Scientist: The target is phage tail tube protein: MEILNIDGTALPAPSAYKVQLSDLDSSGTGRTEDGVLVRERVRGGVAKISVGWAALSTADCAKVLNATAPDSMTVQYFFGGVRTAKMYAGDRTADLKAARDGQAVWEVAVNLIEF

The starting nanobody, numbered sequentially: QVQLQESGGGLVQPGGSLRLSCAASGSDFSENSLGWYRQAPGKQREQVATIFDFGPPVYADSVKGRFTISRDNAKNTVYLQMNSLKPEDTAVYYCNAYRIDSDGTIESSWGQGTQVTVSS

A model of the two together, with the target as the first chain:
């Protein structure tokens, strides 16, 4: 099963994968003087995906970084089923953890944030 | 930080089975994603199976249908059941625990590895 696909490209299977859904409320949301919440929800289920790879080759590290480089991406992801959303990448990290016999081990982390 | 100890490796004939265990200690195991990786001499370390804190497990294509990852949070243990073993499954198998905090901080721990040898 592909757990993460960006712009039609399946990414390497992650080591860690977390999806957070949040509602987007308008500036009209607030509490009355009696403390009762008046909520104006603009949109529900806005996604943030945090994904990490504990051990990628140099080639797969490049694949992940290249796929997440555009300003906007169409992301297919899994959360109770396959979902699709337009997202952008937040912070991205790539750490070289080991290099032995020409075999690099890259640790990579990416956040994807729904528009 | 999670500390990891693998066990269950050994020598087995082709077609045989092994069950690897990885016991974790230190911190809350339930929020970690857990995985098995393997590395043969001179080859790239490869992901074999990963079980997340949410969602279905994932497997390398080469092991689908033969290997099963499972976790027991009460025992802080992750398992890899390996069936229908082939000589190409020979490798050191590593356990990994990986966690991404809400601020993006990574916590990753590796076990020391356990040798699996599939040979007549």
């Amino acid at each position: 099963m592909e757990i993460l696909n960006i712009d039609g490209t399946a990414l390497p299977a992650p080591s860690a994968y977390k999806v957070q859904l949040s509602d987007l409320d308008s500036s009209g949301t607030g509490r009355t003087e009696d403390g009762v919440l008046v909520r104006e929800r603009v949109r529900g289920g806005v996604a943030k995906i945090s994904v990490g790879w504990a051990a990628l080759s140099t080639a797969d590290c490049a694949k992940v970084l290249n796929a997440t480089a555009p300003d906007s991406m169409t992301v297919q992801y899994f959360f109770g089923g396959v979902r699709t959303a337009k997202m952008y990448a937040g912070d991205r990290t790539a750490d070289l953890k080991a290099a032995r016999d020409g075999q690099a081990v890259w640790e990579v982390a990416v956040n994807l944030i729904e528009f | 930080q999670v500390q990891l100890q693998e066990s269950g490796g050994g020598l087995v004939q082709p077609g045989g089975s092994l069950r690897l265990s990885c016991a974790a200690s230190g911190s809350d195991f339930s929020e970690n994603s857990l995985g098995w990786y393997r590395q043969a001499p001179g080859k790239q370390r490869e992901q074999v199976a990963t079980i997340f804190d949410f969602g279905p497990p994932v497997y390398a294509d080469s092991v689908k249908g033969r290997f099963t990852i499972s976790r027991d949070n009460a025992k802080n243990t992750v398992y890899l059941q390996m069936n229908s073993l082939k000589p190409e499954d020979t490798a050191v198998y590593y356990c990994n625990a990986y966690r991404i905090d809400s601020d993006g901080t990574i916590e990753s721990s590796w076990g020391q590895g356990t040798q699996v040898t599939v040979s007549s």

Colleague: All structures and outcomes here are computed predictions, untested by experiment.

Scientist: The first trial is P56G/V58D in the nanobody's CDR2, where P56 touches target M1 and F78, and V58 touches target A13. What happens?

Colleague: Predicted binding is about unchanged. Glycine makes no stable contact and aspartate only grazes the target, so the original contacts seem dispensable.

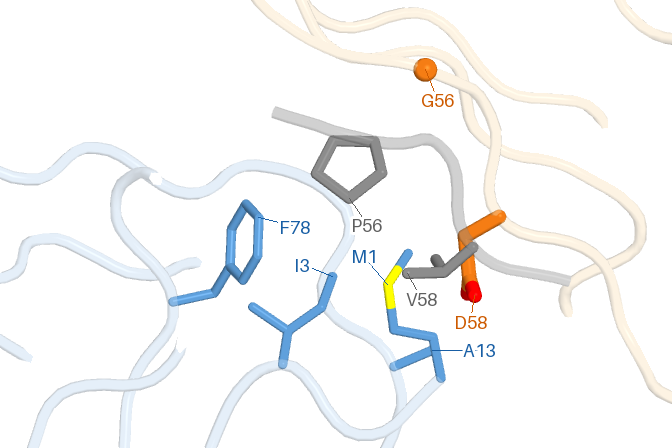
P56G/V58D near target M1, A13 and F78, with old side chains gray, new ones orange and target residues blue. Only one of the repeated predictions is pictured each time, with dashes for its possible hydrogen bonds; the text goes by what most predictions agree on, which may be fewer bonds.

Scientist: And F52W/P56R? The nanobody's F52, also in CDR2, lies against target I3, P14, A16 and Y17.

Colleague: The score is similar again. Tryptophan keeps target I3 and Y17, while arginine only brushes M1 and F78. Another aromatic ring appears tolerable at 52.

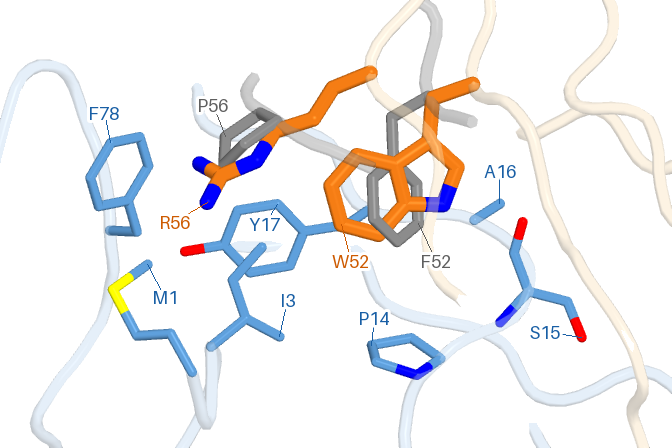
F52W/P56R near target I3, Y17 and F78.

Scientist: What about F52Y/Y98R? Y98, in CDR3, covers target S15, A16, G52, W53, A54 and E107.

Colleague: It underperforms badly in silico, and no reliable bound arrangement emerges. This trial alone cannot say which mutation is responsible.

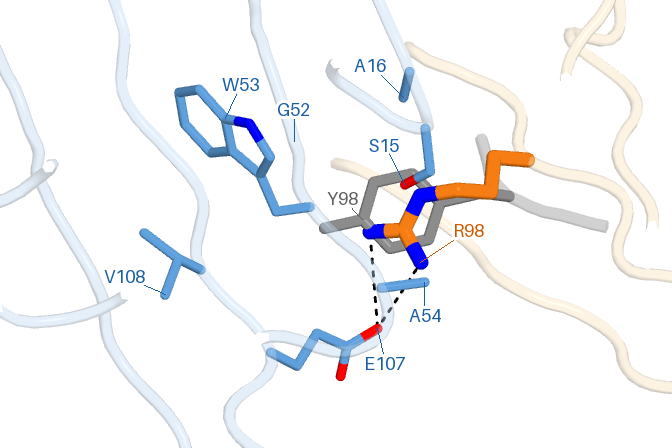
Y98R near target S15, W53 and E107.

Scientist: Then F52Y alone, at that patch around target P14?

Colleague: Predicted binding is much stronger, making it the best design so far. Tyrosine keeps phenylalanine's packing and adds a hydrogen bond to the target's P14 backbone, probably through its hydroxyl. That implicates Y98R in the previous result, perhaps because a long, charged side chain suits that mostly uncharged patch poorly.

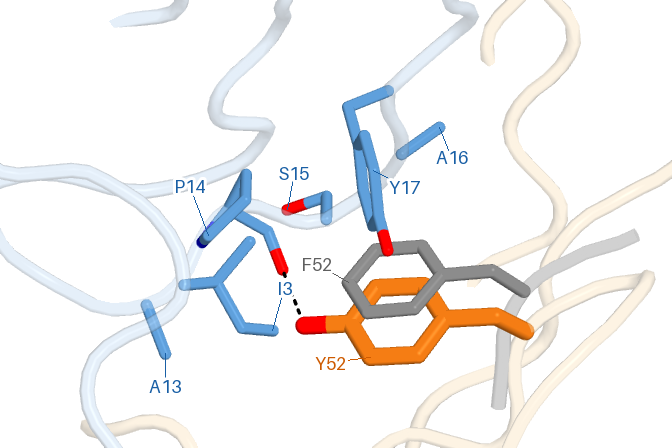
F52Y near target I3, P14 and Y17.

Scientist: With Y52 kept, how does S33T/I106V fare? S33 in CDR1 touches target A16, and I106 in CDR3 grazes target A109.

Colleague: It is far inferior by the score. Threonine hydrogen-bonds to the target's S15 backbone, and valine skims E107 and A109. These contacts don't explain the drop.

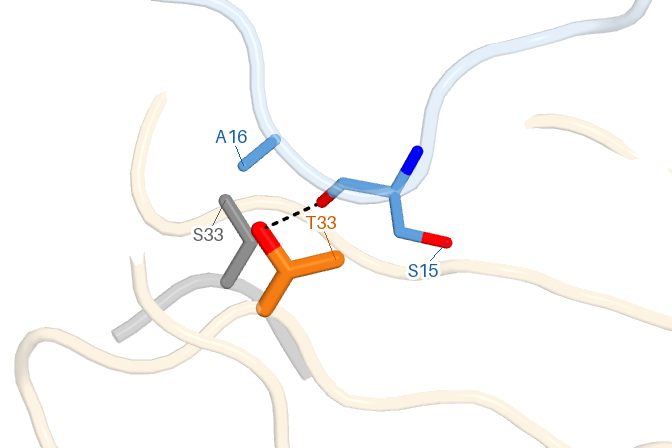
S33T near target S15 and A16.

Scientist: What if Y52->R replaces the ring and its bond to target P14?

Colleague: That is expected to be a much weaker binder. Arginine scarcely reaches target I3, P14 and S15, and the bond disappears. A flexible, charged chain probably cannot substitute for flat aromatic packing.

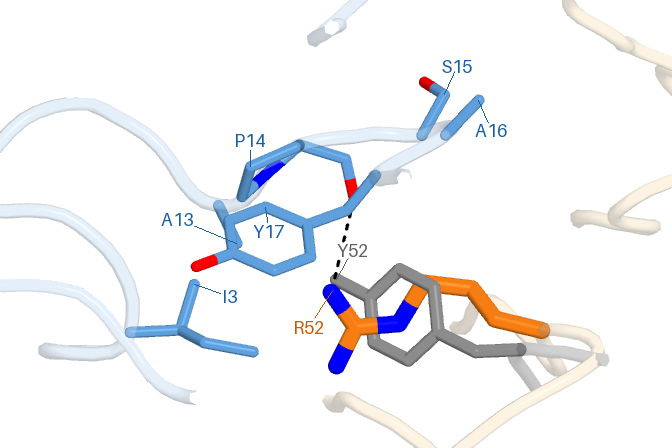
Y52->R near target I3, P14 and S15.

Scientist: And Y98->A, removing the ring that meets target S15, A16, G52, A54 and E107?

Colleague: It outperforms the best design so far in silico and takes its place. Alanine touches only target S15, but the nanobody's I106 now packs against target G52, while its S102 and D103 form backbone hydrogen bonds to target K48 and N111. Removing bulk may let CDR3 settle closer.

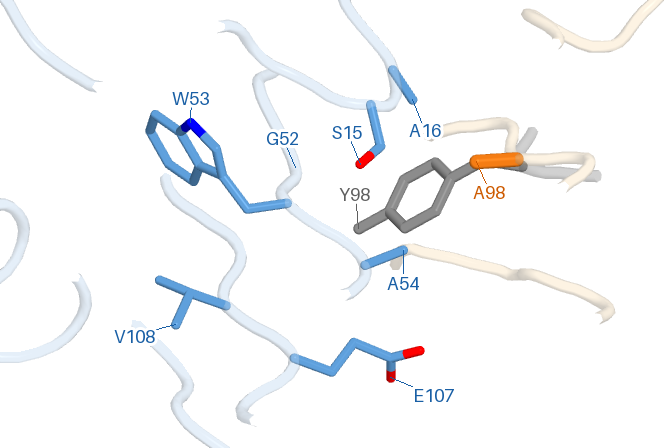
Y98->A near target S15, G52 and E107.

Scientist: Building on Y52 and A98, what does F54->L do? That CDR2 ring rests on target Y17 and F78.

Colleague: Predicted binding hardly moves. Leucine only brushes target F79, so the ring's packing seems nonessential.

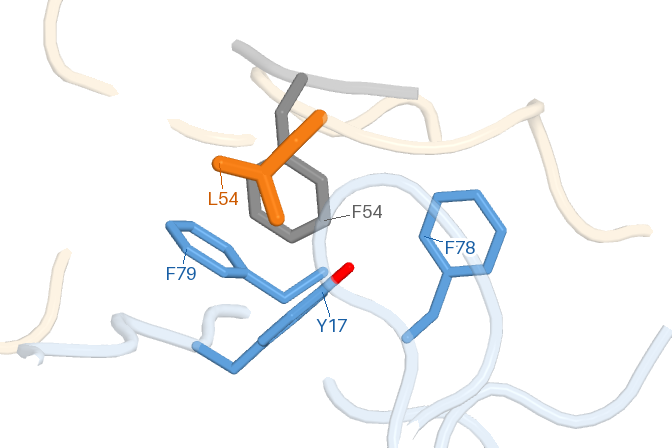
F54->L near target Y17, F78 and F79.

Scientist: And S33->F, where serine now lightly touches target S15 and A16?

Colleague: Predicted binding is far weaker. Phenylalanine finds no lasting contact, the nanobody shifts, and its Y52 loses target Y17. There is probably too little room for a ring here.

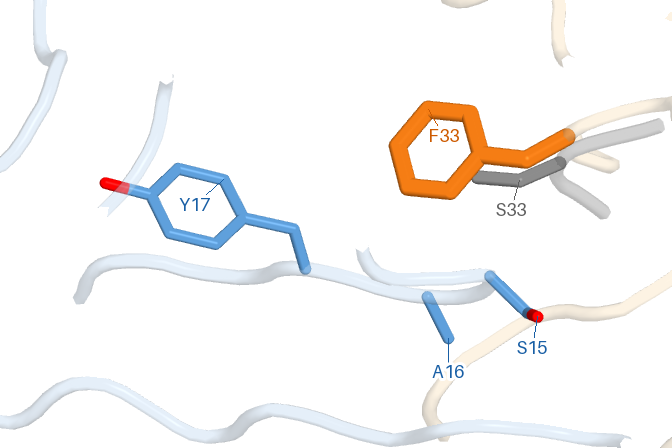
S33->F near target S15, A16 and Y17.

Scientist: How about A98->Y/I100->L? A98 touches target S15, and I100 in CDR3 meets target A16, Y17, S50 and V51.

Colleague: It is inferior by the score. Tyrosine regains its broad footprint and leucine bonds through its backbone to target K18, but leucine and Y52 both lose target Y17, and the bond to target N111 goes. That fits a preference for alanine at 98, though leucine may contribute.

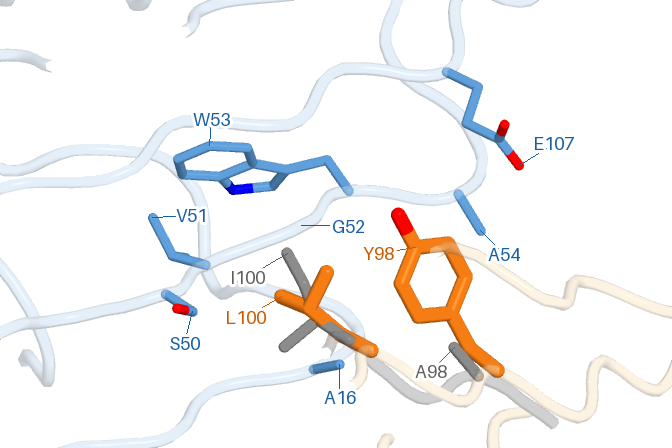
A98->Y/I100->L near target A16, V51 and W53.

Scientist: What of Y59->E/S108->D? Y59 in CDR2 has no regular target contact, while S108 in CDR3 hydrogen-bonds to target E107.

Colleague: The pair performs comparably in silico. Glutamate stays clear of the target. Aspartate gives up the bond and sits near the like-charged target E107, but packs against target A54, which may compensate.

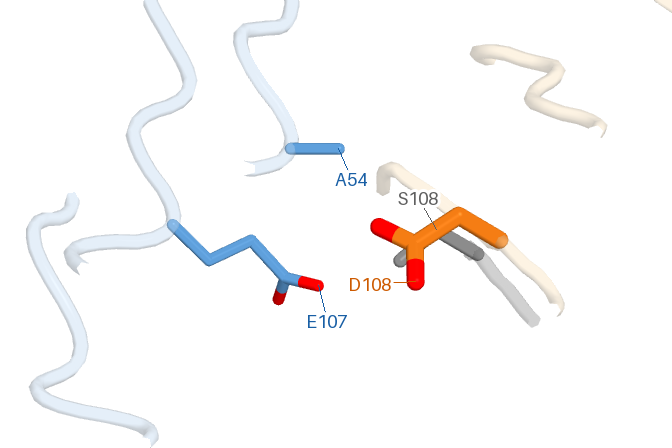
S108->D near target A54 and E107.

Scientist: And S102->N in CDR3, where serine's backbone bonds to target K48?

Colleague: It is expected to bind about equally well. Asparagine keeps that bond, adds one to target K18 and touches Q20. Exposed polar contacts may gain little over contacts with water.

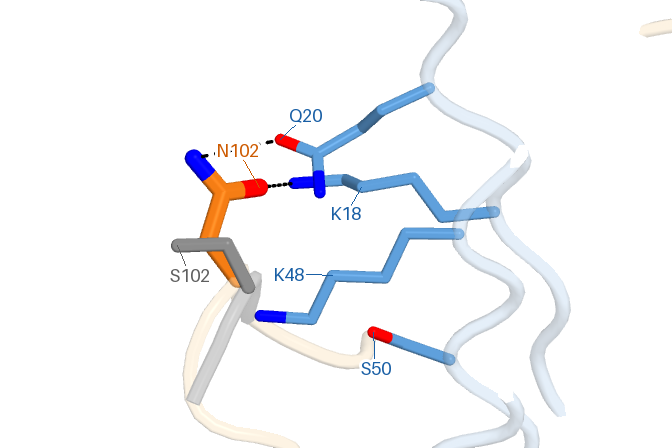
S102->N near target K18, Q20 and K48.

Scientist: What about S102->L at that same spot beside target K48?

Colleague: The score stays level. Leucine packs against target K18 and Q20, with backbone bonds to K48 and S50. All three residues bond through their backbone, which may be why the side chain matters little.

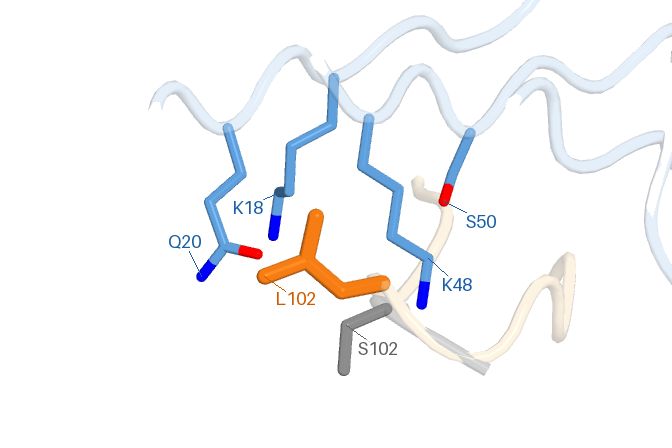
S102->L near target K18, K48 and S50.

Scientist: How does P56->L/G104->P do? P56 touches target F78, and G104 in CDR3 grazes target S50, A109 and N111.

Colleague: Predicted binding is stronger, so this becomes the best design so far. Leucine spans the hydrophobic target residues M1, I3 and F78. Proline packs against target A109, V110 and N111, and may stiffen the loop. Either mutation, or both, could account for the gain.

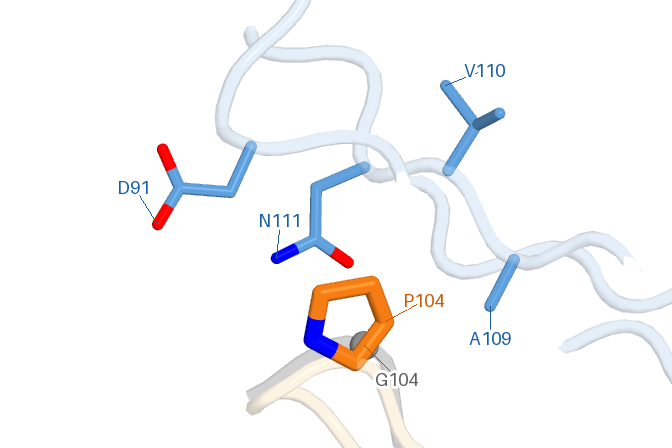
G104->P near target A109, V110 and N111.

Scientist: Carrying both forward, what about Y52->K? The tyrosine packs against target I3, P14 and Y17 and retains its hydrogen bond.

Colleague: It is expected to be a far weaker binder, with no trustworthy placement on the target. As with arginine, a charged chain seems a poor replacement for the ring.

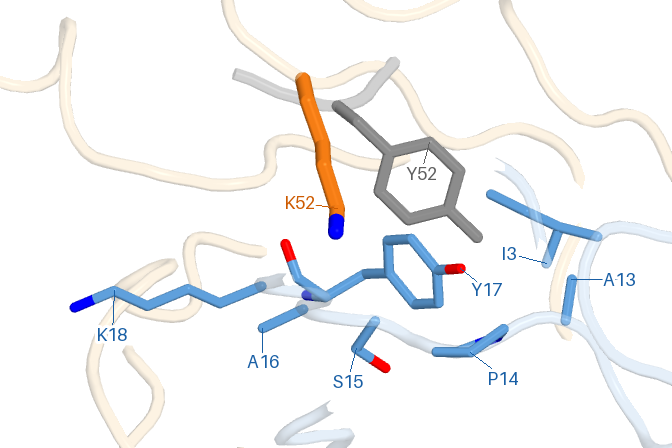
Y52->K, laid onto the earlier design's pose, near target I3, P14 and Y17.

Scientist: And Y52->S/L56->F, changing that tyrosine along with the leucine on target M1, I3 and F78?

Colleague: It underperforms in silico. Phenylalanine keeps leucine's contacts and adds target E2, but serine hardly reaches target I3. Losing the ring at 52 is the likelier cause, though the mutations aren't separated.

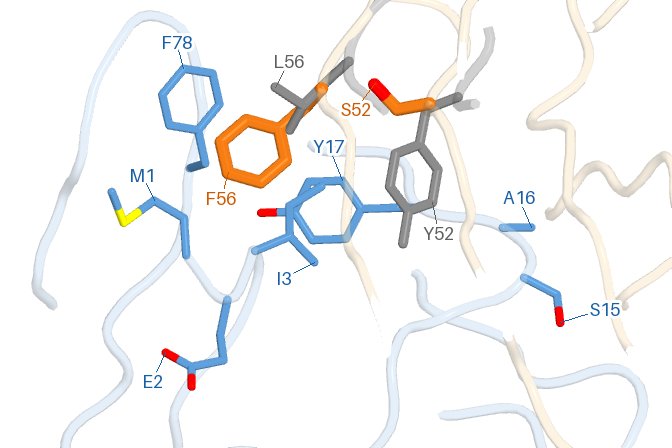
Y52->S/L56->F near target M1, I3 and F78.

Scientist: What about I100->V, against target A16, Y17, S50 and V51?

Colleague: Predicted binding is much the same. Valine keeps those contacts and adds target G52, so a smaller branched side chain apparently suffices.

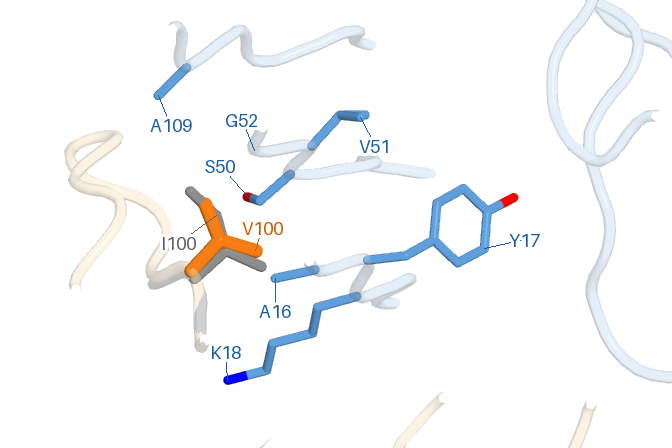
I100->V near target A16, Y17 and V51.

Scientist: Which design is best overall?

Colleague: The one carrying F52->Y/P56->L/Y98->A/G104->P. Its interface is modelled with confidence, and its predicted binding is far stronger than the starting nanobody's.

Its sequence is: QVQLQESGGGLVQPGGSLRLSCAASGSDFSENSLGWYRQAPGKQREQVATIYDFGLPVYADSVKGRFTISRDNAKNTVYLQMNSLKPEDTAVYYCNAARIDSDPTIESSWGQGTQVTVSS

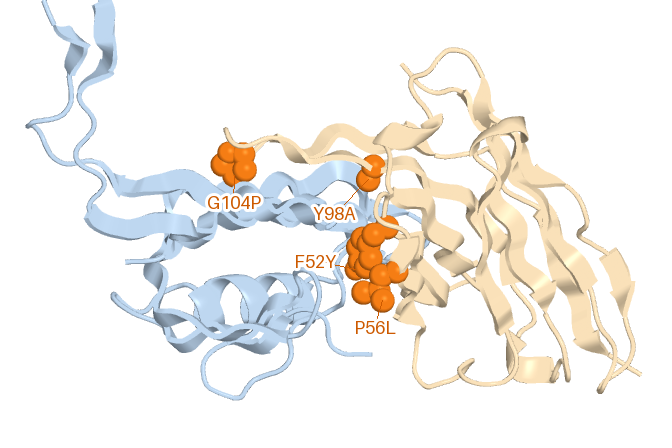
The final complex, with the target pale blue, the binder pale orange and side chains that differ from the start as orange spheres.

Scientist: So what does this target want from a binder?

Colleague: The predictions favor an aromatic residue at nanobody position 52, especially tyrosine, which both packs against target I3, P14 and Y17 and bonds to the P14 backbone. They favor small alanine at 98, apparently letting CDR3 lie along the target's strands, with isoleucine or valine at 100. Leucine at 56 and proline at 104 help as a pair, adding nonpolar packing near target F78 and V110.

The framework residues Y37, Q44 and W110 also contact the target, around S15, Q103 and A55 respectively, but were never varied. Nanobody positions 54 and 102 tolerate the changes tried. The predictions argue against arginine or lysine at 52, a bulky ring at 33, and tyrosine or probably arginine at 98. Extra contacts alone are no guarantee of stronger predicted binding.